Biochemist: The target is a four helix bundle protein from the Parcubacteria group: MDAQKTANSEKYHERLHRVMDEYVHLVYDVSRSFPKEEQYGATSQLRRASLSIILNYVEGYARQRTAVHKNFLEISYGSLKESSYLTTFACSEKWLLKNDLAHLQVLEGEIGAMLWGILRNM

The starting binder is this nanobody, with both chains numbered sequentially: QVQLVESGGGLVQAGDSLRLSCAASGLTSSIQRMGWFRQAPGREREFVASIHVSIGSTYGTDSVKGRFAISRDNAKNTMYLQMNSLKPEDTAVYYCAARLKSTTDAEFGYWGQGTQVTVSS

Structural biologist: The structures and binding effects discussed here are all predicted, not measured.

Biochemist: The first trial is I55L+R99S. In the binder, I55 of CDR2 rests against target H25 and L26, and R99 of CDR3 forms a salt bridge with target D100. Does the pair reduce binding?

Structural biologist: Yes, predicted binding falls sharply, and no reliable bound arrangement emerges. Serine cannot keep the salt bridge and leucine branches differently from isoleucine, so either replacement could be responsible. The starting design remains the parent sequence.

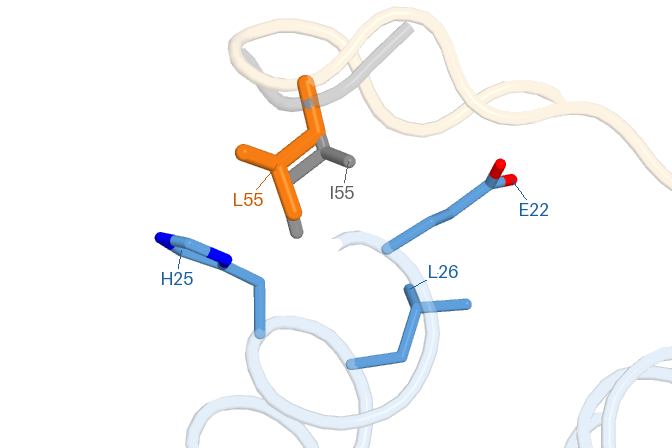
I55L overlaid on the parent pose, with the old side chain gray, the new one orange, and target E22, H25 and L26 blue. These views use one predicted model apiece and draw its polar contacts as dashes; some don't hold up in repeat predictions, and the text doesn't count them.

Biochemist: Binder Y59, in CDR2, lies against A102, H103 and V106 on a target helix. I wonder whether Y59G+R99K, which also alters the partner of target D100, makes a weaker binder.

Structural biologist: Yes, a far weaker one in the prediction, with no dependable pose. Glycine removes the ring, while lysine keeps the charge but changes its geometry. Their effects cannot be separated here.

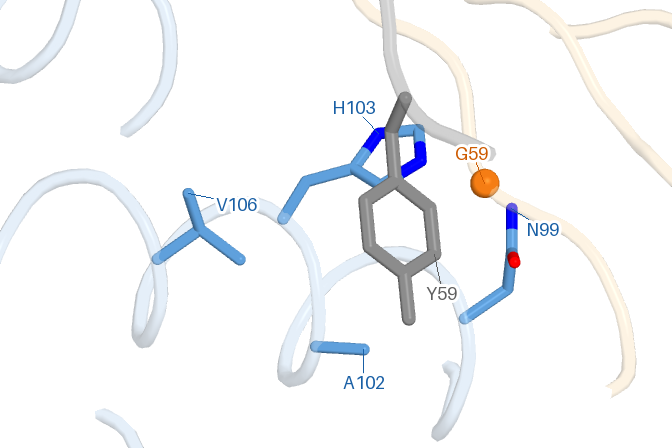
Y59G beside target N99, A102, H103 and V106.

Biochemist: Binder S57, in CDR2, sits against target E22 and hydrogen-bonds to it and to H103. Predict the consequence of S57R for target engagement.

Structural biologist: Probably much weaker engagement, with no clear placement of the binder. Arginine could in principle pair with target E22, but it is likely too bulky for this spot.

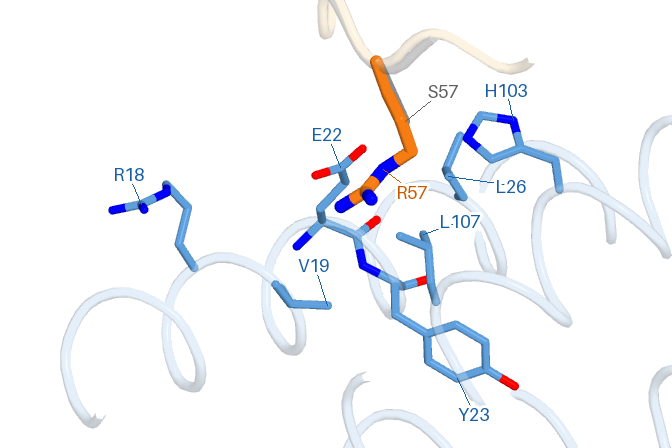
S57R overlaid on the parent pose, among target residues including E22, L26 and H103.

Biochemist: Evaluate the effect on affinity of Y59D, which replaces the ring covering target A102, H103 and V106.

Structural biologist: Predicted affinity drops steeply, and the complex becomes uncertain. A short, charged aspartate is presumably a poor cover for that largely nonpolar patch.

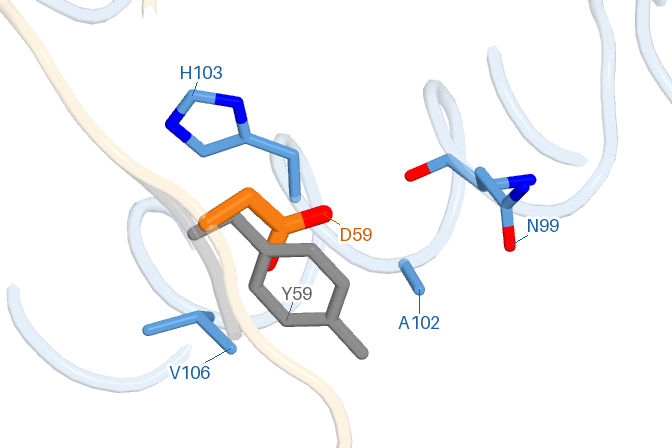
Y59D overlaid on the parent pose, near target A102, H103 and V106.

Biochemist: Binder Q32, in CDR1, touches and hydrogen-bonds to target D29. What's the likely effect of Q32D?

Structural biologist: Likely a gain in binding, and this becomes the parent sequence. Binder D32 has no consistent contact, but the pose shifts. Binder R33 gains a salt bridge with target D29, while binder S50 and H52 gain hydrogen bonds to target N99 and D100, respectively. In exchange, R33 loses its hydrogen bond to target H103, H52 its packing against target D29, and binder I55 its contact with target H25. The benefit therefore seems indirect.

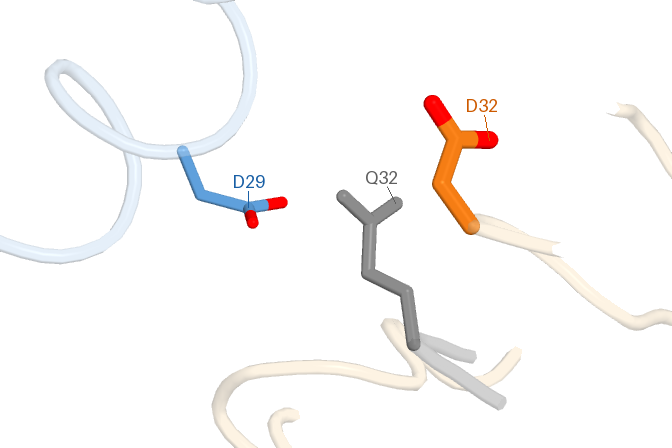
Q32D beside target D29.

Biochemist: Binder R33, in CDR1, now forms salt bridges with target D29 and D100. Does R33V reduce binding?

Structural biologist: Yes, modelled binding is greatly reduced, with no convincing complex. Valine has neither the reach nor the charge to engage those carboxylates, which probably explains the loss.

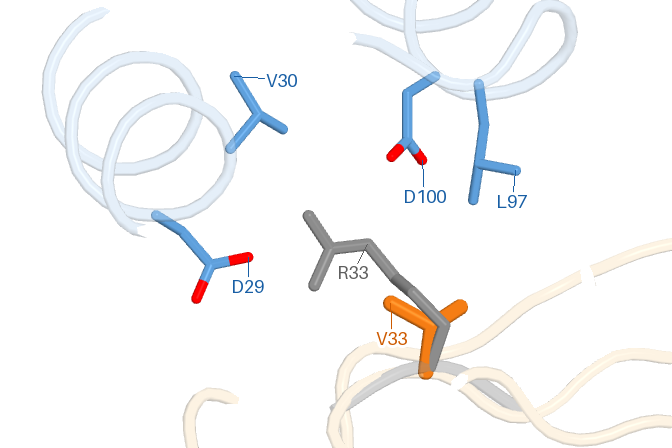
R33V overlaid on the parent pose, near target D29, V30, L97 and D100.

Biochemist: Binder I55 now contacts target L26 and D29, and F108 in CDR3 leans on L97 in a target loop. Can you tell me whether I55N+F108T makes a weaker binder?

Structural biologist: Yes, it is predicted to be much weaker, and its position is unresolved. Both replacements trade hydrophobic side chains for polar ones, so lost packing at either site could be the cause.

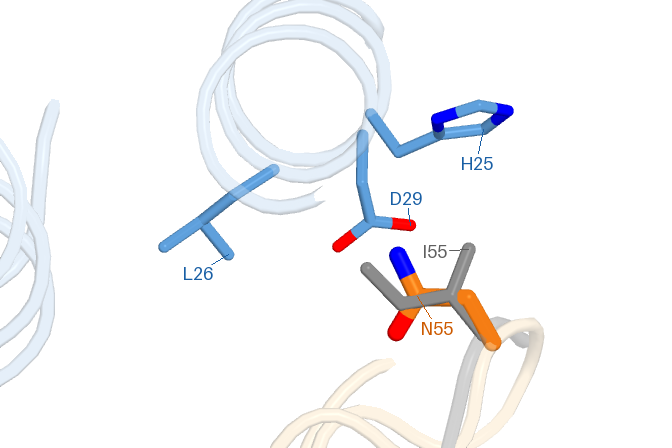
I55N overlaid on the parent pose, near target H25, L26 and D29.

Biochemist: Binder H52, in CDR2, touches target L26 and hydrogen-bonds to D29 and D100, while binder F108 meets target L97. Predict the consequence of H52W+F108Y for engagement.

Structural biologist: Probably stronger engagement, and both replacements enter the parent sequence. W52 spreads across target L26, D29 and V30 and hydrogen-bonds to H103, while Y108 keeps the contact with target L97. Binder I55 returns to target H25 and leaves D29, and binder S57 regains its packing and hydrogen bond with target E22. The links from binder R33 to target D29 and from binder S50 to target N99 disappear. Broader packing by tryptophan is a plausible reason, but neither replacement is tested alone.

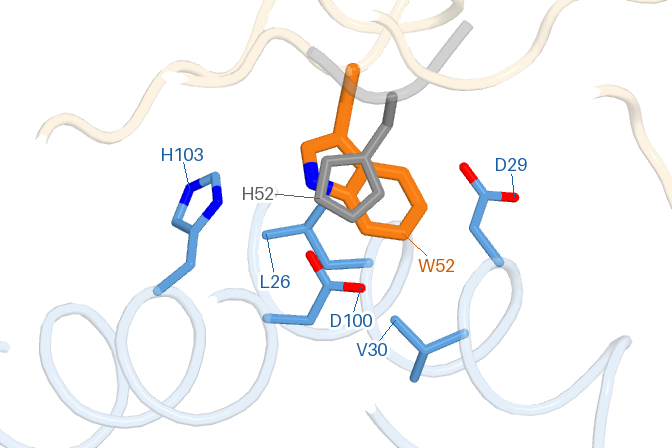
H52W among target L26, D29, V30, D100 and H103.

Biochemist: Binder Y59 still covers target A102, H103 and V106. Evaluate the effect of Y59M on affinity.

Structural biologist: Computed affinity decreases greatly, leaving no trustworthy pose. Hydrophobicity alone appears insufficient. Together with the aspartate result, this suggests that the patch suits a broad, rigid ring.

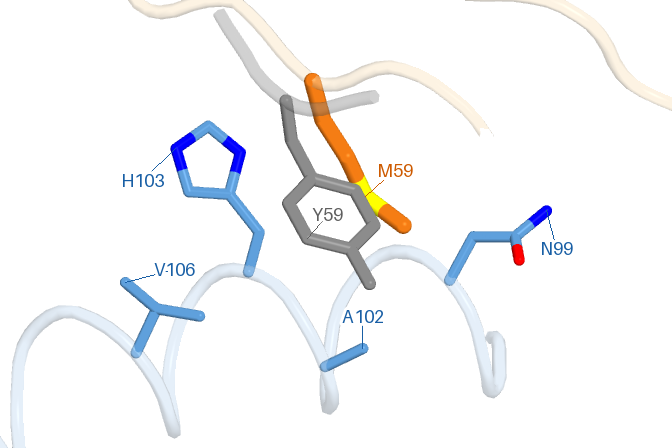
Y59M beside target A102, H103 and V106.

Biochemist: In CDR3, binder S102 has no persistent target contact, and Y108 rests on target L97. What's the likely effect of S102V+Y108D?

Structural biologist: Likely a large loss in binding, with no well-defined complex. I suspect the exchange of a ring for a charge beside leucine, although valine could also disturb the binder's loop.

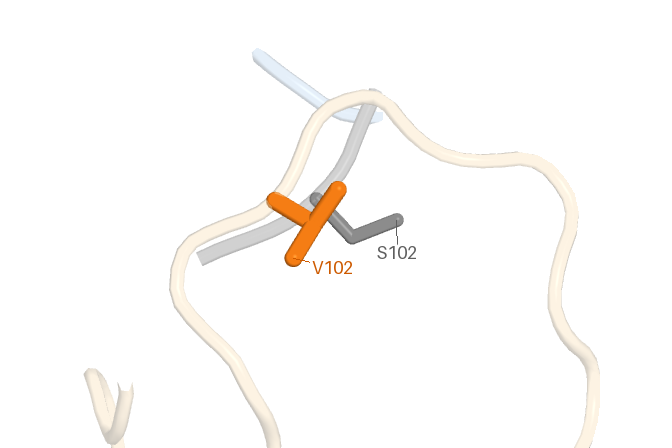
S102V overlaid on the parent pose, with no target residue close enough to draw.

Biochemist: Binder D32 still lacks a regular partner on the target. Does D32N reduce binding?

Structural biologist: No, predicted binding holds, and the parent sequence keeps D32. N32 adds a hydrogen bond to target D29 without a clear benefit. Negative charge thus seems dispensable here, and the earlier gain over glutamine may reflect a shorter side chain.

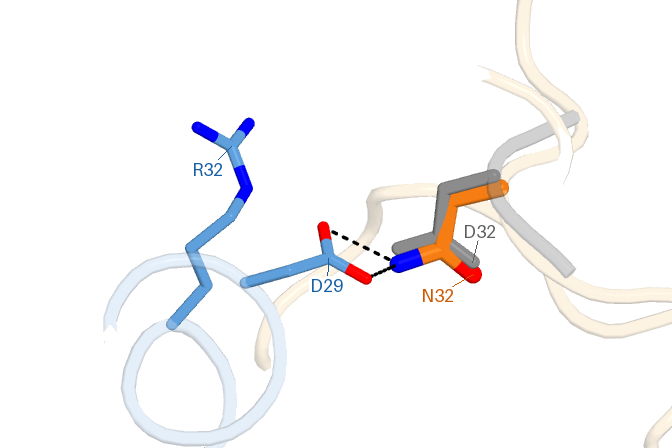
D32N beside target D29 and R32.

Biochemist: Binder S57 hydrogen-bonds to target E22 and H103 and nestles against E22 and L26, while binder Y59 lies on target A102, H103 and V106. I wonder whether S57H+Y59T weakens the binder.

Structural biologist: Yes, it is expected to bind far more weakly, and it cannot be placed reliably. Histidine may crowd the serine's site, and threonine cannot match the ring's coverage. Both ideas fit earlier trials, but this one isolates neither.

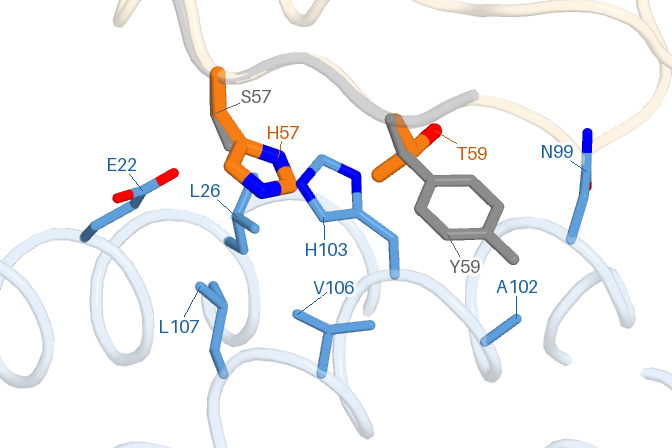
S57H+Y59T overlaid on the parent pose, near target residues including E22, L26, H103 and V106.

Biochemist: Predict the consequence for engagement of Y108Q, which changes only the binder's ring against target L97.

Structural biologist: Probably much weaker engagement, with no settled pose. Glutamine is neutral, so an added charge is not needed to cause a loss here. Since phenylalanine and tyrosine both serve, aromatic packing is likely what matters.

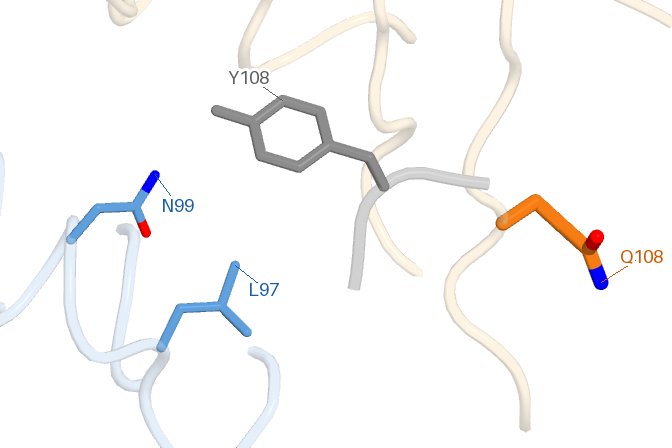
Y108Q overlaid on the parent pose, near target L97 and N99.

Biochemist: Binder A106, in CDR3, also touches target L97. Evaluate the effect of A106P on affinity.

Structural biologist: There is no discernible effect on predicted affinity, so A106 stays. Proline keeps the same contact, and the loop apparently tolerates its rigidity without profiting from it.

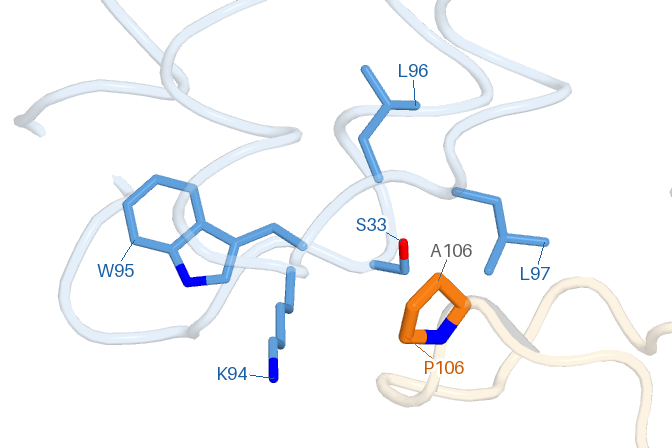
A106P near target residues including W95, L96 and L97.

Biochemist: Binder S54, in CDR2, hydrogen-bonds to target D29. What's the likely effect of S54R?

Structural biologist: Likely a gain in binding, and the replacement is kept. R54 forms a salt bridge with target D29 and a hydrogen bond to the backbone of target H25, which may outweigh repulsion from nearby target R32. Binder A106 also gains contact with target L96, while binder W52 loses its hydrogen bond to target H103 and binder S57 its packing against target L26.

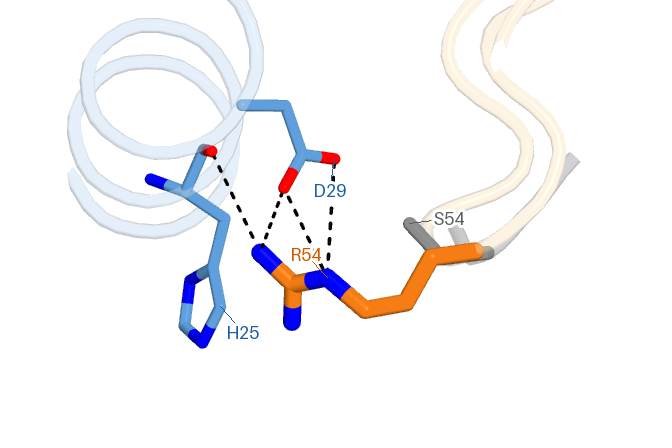
S54R beside target H25 and D29.

Biochemist: Which design comes out best overall?

Structural biologist: The one carrying Q32D+H52W+S54R+F108Y, which has a confidently modelled interface and is predicted to bind far better than the start. Its sequence is: QVQLVESGGGLVQAGDSLRLSCAASGLTSSIDRMGWFRQAPGREREFVASIWVRIGSTYGTDSVKGRFAISRDNAKNTMYLQMNSLKPEDTAVYYCAARLKSTTDAEYGYWGQGTQVTVSS

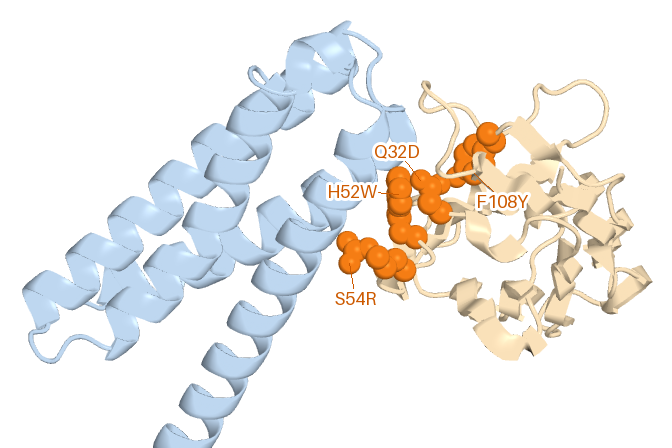
The whole final complex, with the target pale blue, the binder pale orange and the side chains that differ from the start as orange spheres.

Biochemist: What does this target want from a binder?

Structural biologist: The predictions favor aromatic rings on its nonpolar patches: binder Y59 over target A102, H103 and V106, and tyrosine or phenylalanine at binder position 108 against target L97. Binder W52 over target L26 and V30 fits that theme, though its benefit is seen only alongside F108Y.

They also favor arginines that reach the target's aspartates, with binder R33 at D100 and binder R54 at D29. Beside target E22 and H103, however, they favor a small hydrogen-bonding residue, binder S57.

Binder position 106 accepts alanine or proline, and position 32 accepts aspartate or asparagine, although D32 does pair with target R32 in the final model. Binder I55 and R99 change only in paired trials, so their individual importance is unresolved, and R99 ends up near the like charge of target R32 without its original salt bridge.

The changes to avoid in the binder, according to these predictions, are removing the ring at 59 or 108, putting a short nonpolar residue at 33, and adding bulk at 57.